# Designing a nanobody against a bacterial DUF4258 domain

The binder covers a surface of a bacterial DUF4258 domain-containing protein where a helix, nearby loops and a short stretch of strand meet. All structures and binding outcomes here are computed, not measured.

Target sequence: MKVLQQMRQAIRQQKYRISSHANDEMADDFLEAADIENIIFTGKIMRKFTHDPRGARYEVLGDTMDSRRAYAVCRLLASGTFLIITAYVEEKR

Starting nanobody: DVQLQESGGGLVQAGGSLRLSCAASGSITSFQVTGWWRQAPGKEREFVARISKKGRIYLADSVKGRFTISIDSAENTLALQMNRLKPEDTAVYYCFAYNGTQYWGQGTQVTVSS

In silico complex, binder last:
Amino acid sequence: MKVLQQMRQAIRQQKYRISSHANDEMADDFLEAADIENIIFTGKIMRKFTHDPRGARYEVLGDTMDSRRAYAVCRLLASGTFLIITAYVEEKR
Amino acid sequence: DVQLQESGGGLVQAGGSLRLSCAASGSITSFQVTGWWRQAPGKEREFVARISKKGRIYLADSVKGRFTISIDSAENTLALQMNRLKPEDTAVYYCFAYNGTQYWGQGTQVTVSS
Repeated sequence: MKVLQQMRQAIRQQKYRISSHANDEMADDFLEAADIENIIFTGKIMRKFTHDPRGARYEVLGDTMDSRRAYAVCRLLASGTFLIITAYVEEKR
Repeated sequence: DVQLQESGGGLVQAGGSLRLSCAASGSITSFQVTGWWRQAPGKEREFVARISKKGRIYLADSVKGRFTISIDSAENTLALQMNRLKPEDTAVYYCFAYNGTQYWGQGTQVTVSS
């Protein structure tokens, strides 16, 4: 199973966590957990870092529940849990 | 299964007001997010307004200052108060709810004449 499909399955099962740092950034951008979930369901992995000893990191770009483009950055922990380590709206000019 | 039913649409002159309501078969306060989307003829469905379980409100820029979203937990309804309506607000308005699954109403027509 591709890792993005694993993330989506974890979300359907509510088996993922949001870090305190991610929660702080989410508040600043008016993002809720539902937005993170939709980013993962609609998005694509834009970058991955598989050599990180804290666990592989995946940067997903997708859509919020209000059609903003946003990143959710997810880490696969050694336990098998997906942790949202940061999330933010894609910068626009 | 959750069902959403909109009401309150109709024909109104520019500058007028309408209030849309959305009744849910389950508890409206149980959803993480509820809101309104709209679709004008020939256009894609676009976001209008949302309110989270915690009461955080987000509005599309095109409706800020004119539209207000609220939940009436006693009536178990989601409401959209639309003031200073413009012809560009003409669309079918859909109630939306999310709890891990997306639920959509059938829509109610709002027509704003000049």

Numbering runs sequentially along each chain, with no antibody scheme. Every edit is made in the binder, on the parent sequence, meaning the best design so far.

## Candidate 1

Problem: Would phenylalanine in place of both Arg50 and Ser52, with isoleucine in place of Phe96, strengthen the grip?

Solution: No, the predicted grip is far weaker, with no reliable pose. In CDR2, Arg50 forms salt bridges with target Asp35 and Asp66 and a hydrogen bond to the target's Phe30 backbone. Phenylalanine can do neither. Ser52 rests on target Glu32 and Phe96 on target Met65, so those edits may also matter.

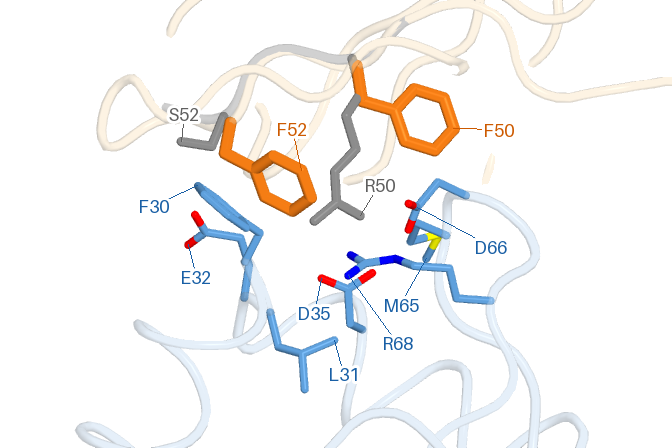
Phenylalanines 50 and 52 are overlaid on the parent's pose near target Glu32, Asp35 and Asp66, with old side chains gray, new ones orange and target residues blue. The close-ups each come from a single predicted structure, whose polar contacts are dashed; only those that persist from model to model count as bonds in the text.

## Candidate 2

Problem: What should we expect from serine in place of both Thr29 and Gln32, with arginine in place of Gln102?

Solution: Probably weaker binding, and the modelled pose is uncertain. Thr29 has no lasting contact, Gln32 only grazes the target helix, and Gln102 brushes target Asn38 and Met65. Such light contacts leave the decline unexplained.

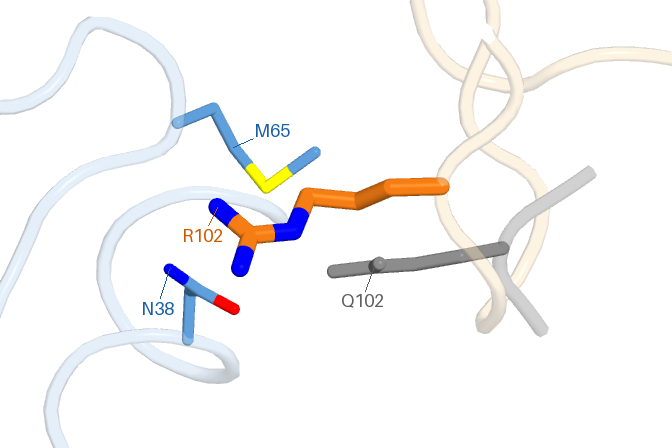
Arginine in place of Gln102 appears with target Asn38 and Met65.

## Candidate 3

Problem: Can histidine in place of Arg56, tyrosine in place of Phe96 and phenylalanine in place of Tyr98 out-bind the parent sequence?

Solution: No, the prediction falls far short, without a dependable pose. Arg56 pairs with target Glu32, which a shorter, mostly neutral histidine may not manage. Phenylalanine lacks the hydroxyl that Tyr98 offers target Glu37, and Tyr96 adds polarity where phenylalanine meets target Met65. Any could contribute.

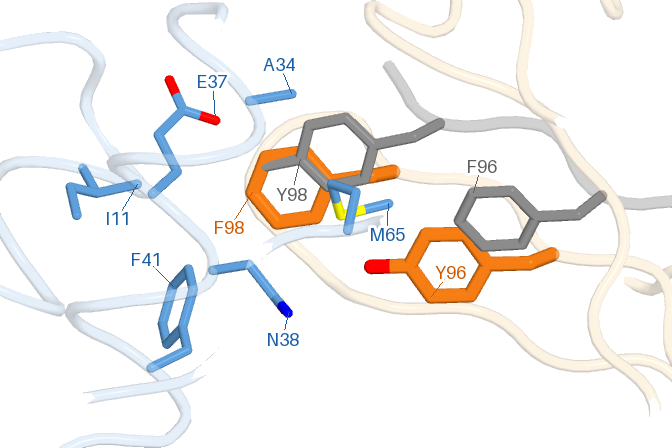
Phe98 and Tyr96 appear with target Ala34, Glu37 and Met65.

## Candidate 4

Problem: With isoleucine in place of Arg50 and tryptophan in place of Tyr58, is binding less or more avid?

Solution: Much less avid, as modelled, and no clear pose emerges. Isoleucine cannot replace arginine's salt bridges. Tryptophan may also crowd target Phe30, Asp66 and Arg68, against which Tyr58 lies.

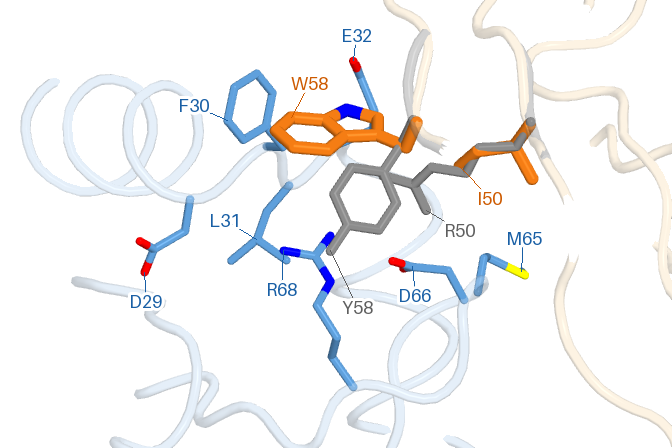
Ile50 and Trp58 are overlaid on the parent's pose near target Phe30, Asp66 and Arg68.

## Candidate 5

Problem: How does leucine in place of Tyr58 affect the favourability of binding?

Solution: It goes up in the prediction, and this becomes the parent sequence. Leucine keeps tyrosine's contact with target Asp66 but loses those with Phe30 and Arg68. The contacts do not explain the gain, though they suggest a ring is dispensable here.

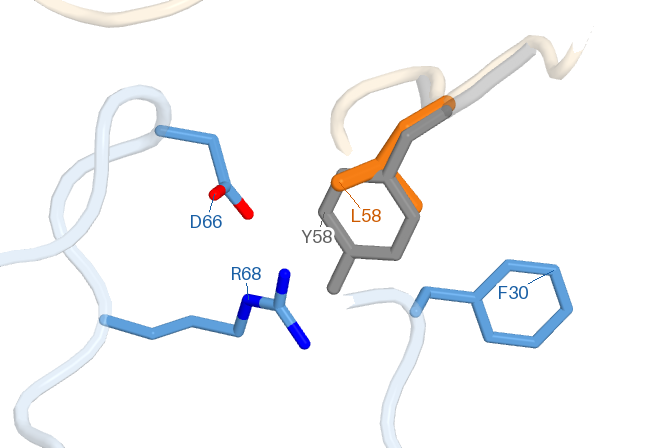
Leucine in place of Tyr58 appears with target Phe30, Asp66 and Arg68.

## Candidate 6

Problem: In short, what is the expected effect of phenylalanine in place of Val33 and serine in place of Arg50?

Solution: Binding is expected to diminish sharply, with no trustworthy pose. Val33, in CDR1, only skims target Ala34, and a ring needs much more room. Serine is uncharged and probably too short to reach arginine's partners.

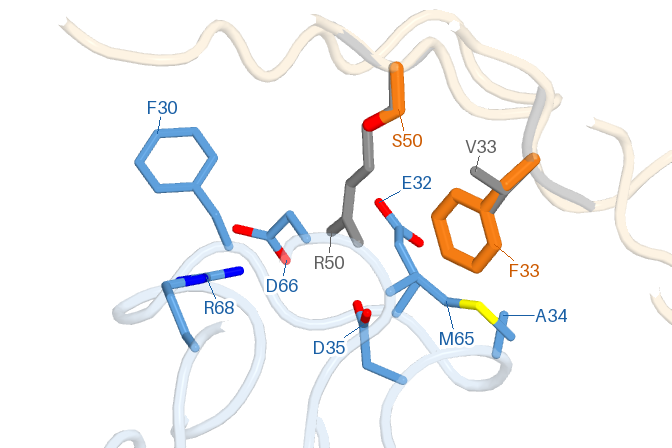
Phe33 and Ser50 are overlaid on the parent's pose near target Ala34, Asp35 and Asp66.

## Candidate 7

Problem: Would lysine in place of Arg50 and tyrosine in place of Arg56 tighten the hold?

Solution: No, the computed hold is far looser and the pose unresolved. Lysine keeps the charge but lacks arginine's broad, forked tip for bonding several partners. Here Arg56 pairs with target Glu32, touches Phe30 and bonds to the Ala27 backbone, and tyrosine removes its charge. Either edit could be responsible.

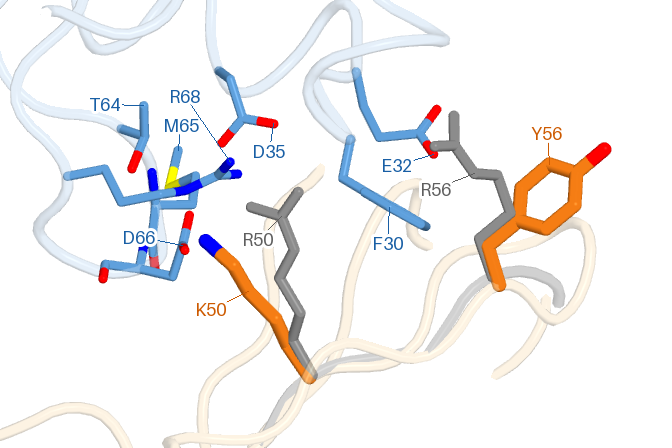
Lys50 and Tyr56 are overlaid on the parent's pose near target Glu32, Asp35 and Asp66.

## Candidate 8

Problem: What might glutamate in place of Gln32 and leucine in place of Val33 do to binding?

Solution: Probably strengthen it, so both edits carry forward. Leu33 lies against target Ala34 and Met65, where valine only grazes Ala34. This added nonpolar contact plausibly outweighs two apparent costs: the binder's new Glu32 sits near like-charged target Glu37, and Gln102 loses a hydrogen bond to target Asn38. Neither edit is tested alone.

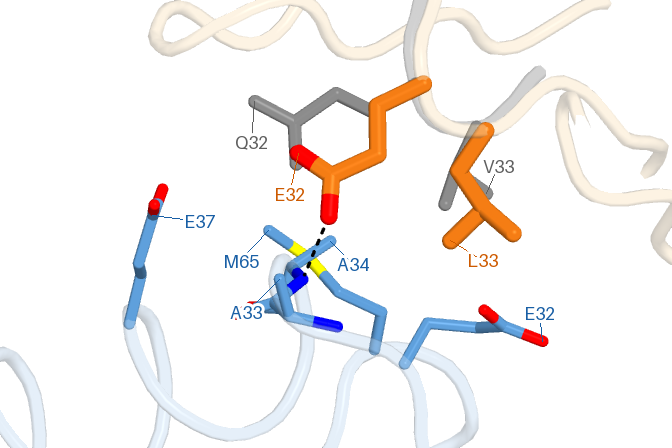
The binder's Glu32 and Leu33 appear with target Ala34, Glu37 and Met65.

## Candidate 9

Problem: Can alanine in place of Tyr98 outdo the parent sequence?

Solution: No, it is predicted to fall far behind. Tyr98, in CDR3, covers target Ala34 and Met65 and hydrogen-bonds to Glu37. Alanine keeps no stable contact, the pose moves, and Leu58 leaves target Asp66. This lone edit suggests that tyrosine anchors the binder against the helix.

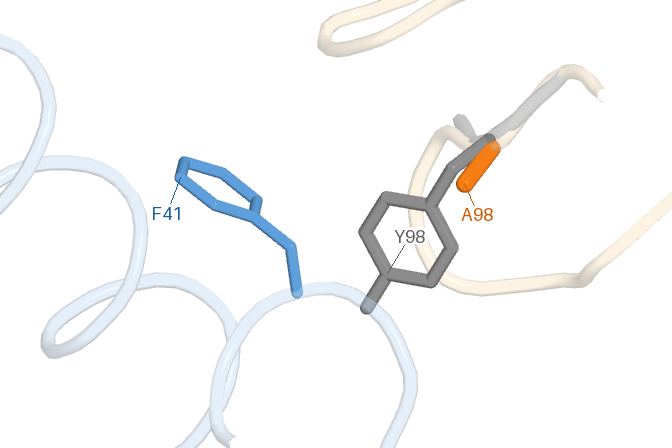
Alanine in place of Tyr98 appears with target Phe41, with the old binder laid onto the new pose.

## Candidate 10

Problem: Is binding less or more avid with phenylalanine in place of both Arg56 and Tyr98, and aspartate in place of Gln102?

Solution: Far less avid, by prediction, with no credible pose. The edits remove the groups that bond to target Glu32 and Glu37, and put a charge where Gln102 touches target Met65. Their shares cannot be separated.

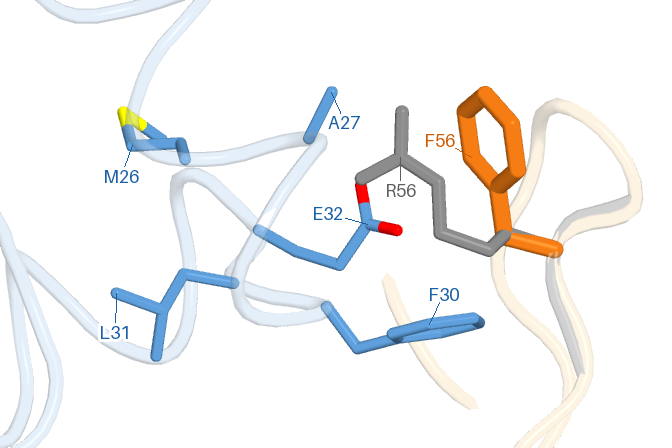
Phenylalanine in place of Arg56 is overlaid on the parent's pose near target Ala27, Phe30 and Glu32.

## Candidate 11

Problem: How does the favourability of binding respond to phenylalanine in place of Leu33?

Solution: The computed favourability drops steeply, and the pose becomes uncertain. Both side chains are nonpolar, so shape is the likely cause. Leucine fits against target Ala34 and Met65, where a rigid ring may be too bulky.

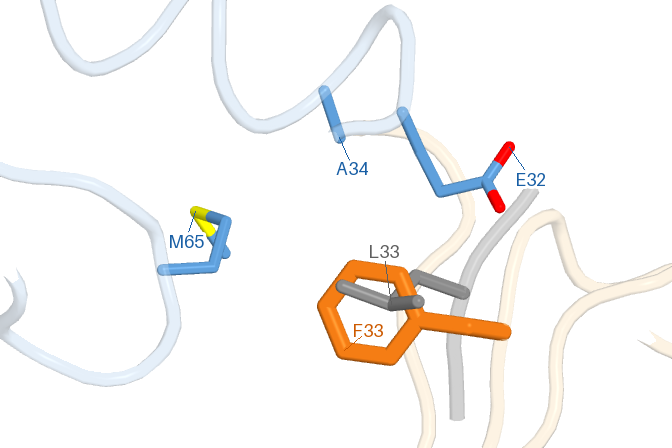
Phenylalanine in place of Leu33 appears with target Glu32, Ala34 and Met65.

## Candidate 12

Problem: Briefly, what is expected of alanine in place of Arg50, asparagine in place of Ser52 and leucine in place of Phe96?

Solution: A large loss of predicted binding, with no settled pose. Alanine removes Arg50's polar network. Asparagine may disturb the hydrogen bond Ser52 now makes to target Glu32, and leucine offers target Met65 less surface than a ring.

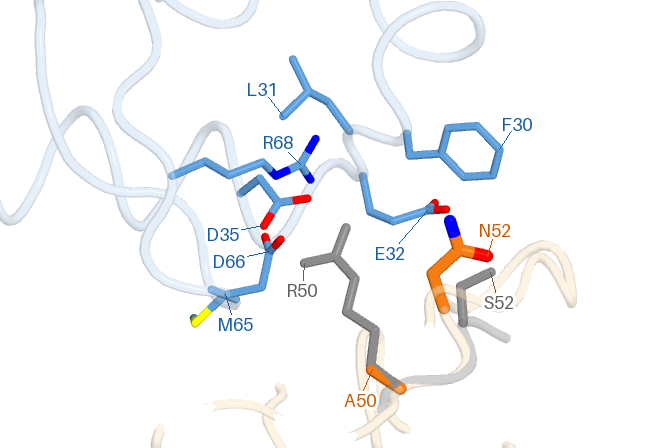
Ala50 and Asn52 are overlaid on the parent's pose near target Glu32, Asp35 and Asp66.

## Candidate 13

Problem: Would tyrosine in place of Arg50 firm up the grip?

Solution: No, the modelled grip weakens greatly. Tyrosine touches target Phe30 but loses both salt bridges and the backbone hydrogen bond. The binder shifts, moving Leu33 from target Ala34 and Met65 to Phe30 and Glu32. A new salt bridge from its Lys54 to target Asp28 does not compensate. This isolated edit supports Arg50 as an anchor.

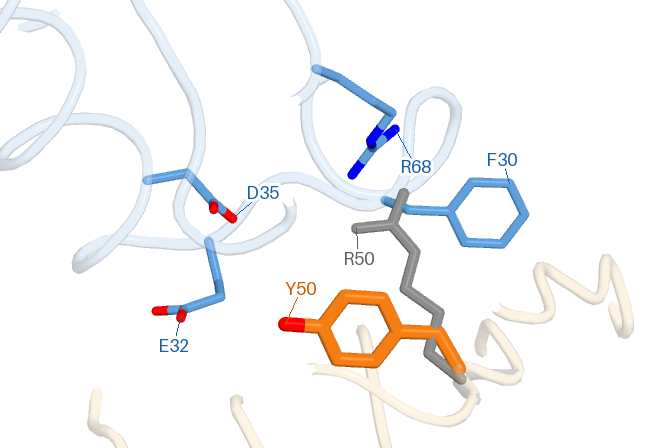
Tyrosine in place of Arg50 appears with target Phe30, Asp35 and Arg68, with the old binder laid onto the new pose.

## Candidate 14

Problem: What would you expect from serine in place of Glu32, threonine in place of Ile57 and phenylalanine in place of Leu58?

Solution: Probably much weaker binding, with no convincing pose. Serine removes a like charge near target Glu37, Ile57 scarcely meets target Phe30, and phenylalanine could in principle keep Leu58's current contacts with target Phe30 and Asp66. The contacts offer no clear explanation.

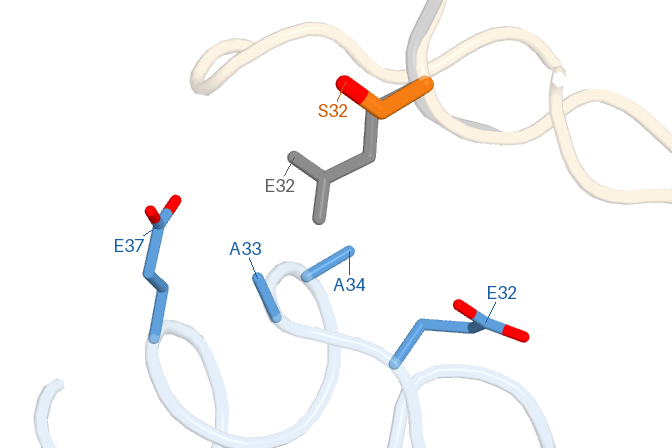
Serine in place of the binder's Glu32 is overlaid on the parent's pose near target Ala33, Ala34 and Glu37.

## Candidate 15

Problem: Can aspartate in place of Ser52 beat the parent sequence?

Solution: No, its predicted binding falls short. Aspartate still touches target Glu32 but trades serine's hydrogen bond for likely repulsion. Leu33 also loses target Ala34 and Met65. New contacts from the binder's Trp37 to target Met65, and from Arg56 to the target's Ala27 backbone, are apparently not enough.

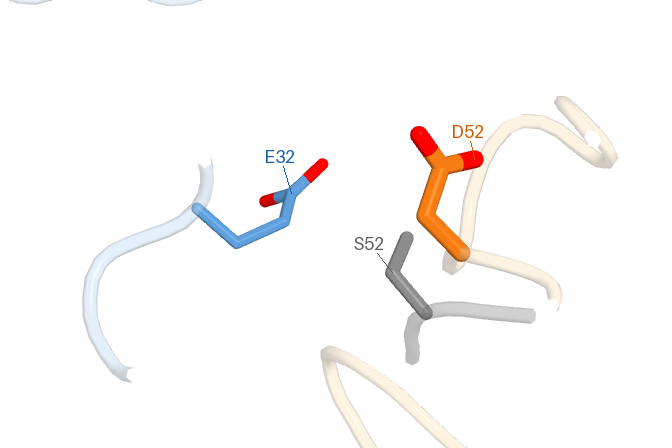
Aspartate in place of Ser52 appears with target Glu32.

## Candidate 16

Problem: Do histidine in place of Ser52, threonine in place of Ile57 and tyrosine in place of Leu58 make binding less or more avid?

Solution: More avid, as predicted, and all three edits are kept. His52 rests on target Glu32 without serine's hydrogen bond or aspartate's negative charge. Tyr58 adds target Arg68 to leucine's contacts, while Thr57 has no persistent partner. Arg50 gains packing on target Asp66, Arg56 leaves target Phe30, and the binder's Glu32 nears the target's Glu32. No single edit can be credited, especially as leucine beat tyrosine at 58 earlier.

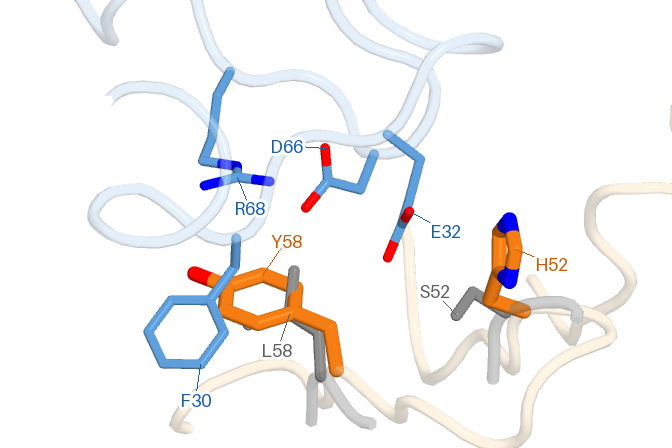
Tyr58 and His52 appear with target Phe30, Glu32, Asp66 and Arg68.

## The resulting design

Candidate 16 is the overall best, with a confidently modelled interface and far better predicted binding than the start. It differs by Glu32, Leu33, His52 and Thr57.

Final sequence: DVQLQESGGGLVQAGGSLRLSCAASGSITSFELTGWWRQAPGKEREFVARIHKKGRTYLADSVKGRFTISIDSAENTLALQMNRLKPEDTAVYYCFAYNGTQYWGQGTQVTVSS

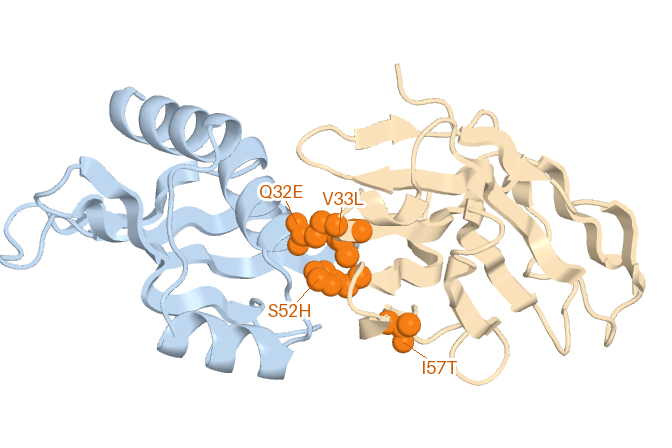
The whole complex shows the target pale blue, the binder pale orange and side chains that differ from the start as orange spheres.

## What this target wants

The predictions favor arginine at 50, bridging target Asp35 and Asp66, and tyrosine at 98, covering target Ala34 and Met65 while bonding to Glu37. Replacing either alone is very costly. They also favor mid-sized, nonpolar leucine at 33 against target Ala34 and Met65.

Arg56, paired with target Glu32, and Phe96, against target Met65, appear worth keeping, though both change only alongside other edits. Position 52 accepts serine or histidine, and 58 accepts leucine or tyrosine, depending on context. The binder's Glu32 is tolerated despite its acidic neighbours, perhaps because in the final model it hydrogen-bonds to the backbone of target Ala33 and Ala34.

The predictions argue against phenylalanine at 33, aspartate at 52, and giving up Arg50 or Tyr98.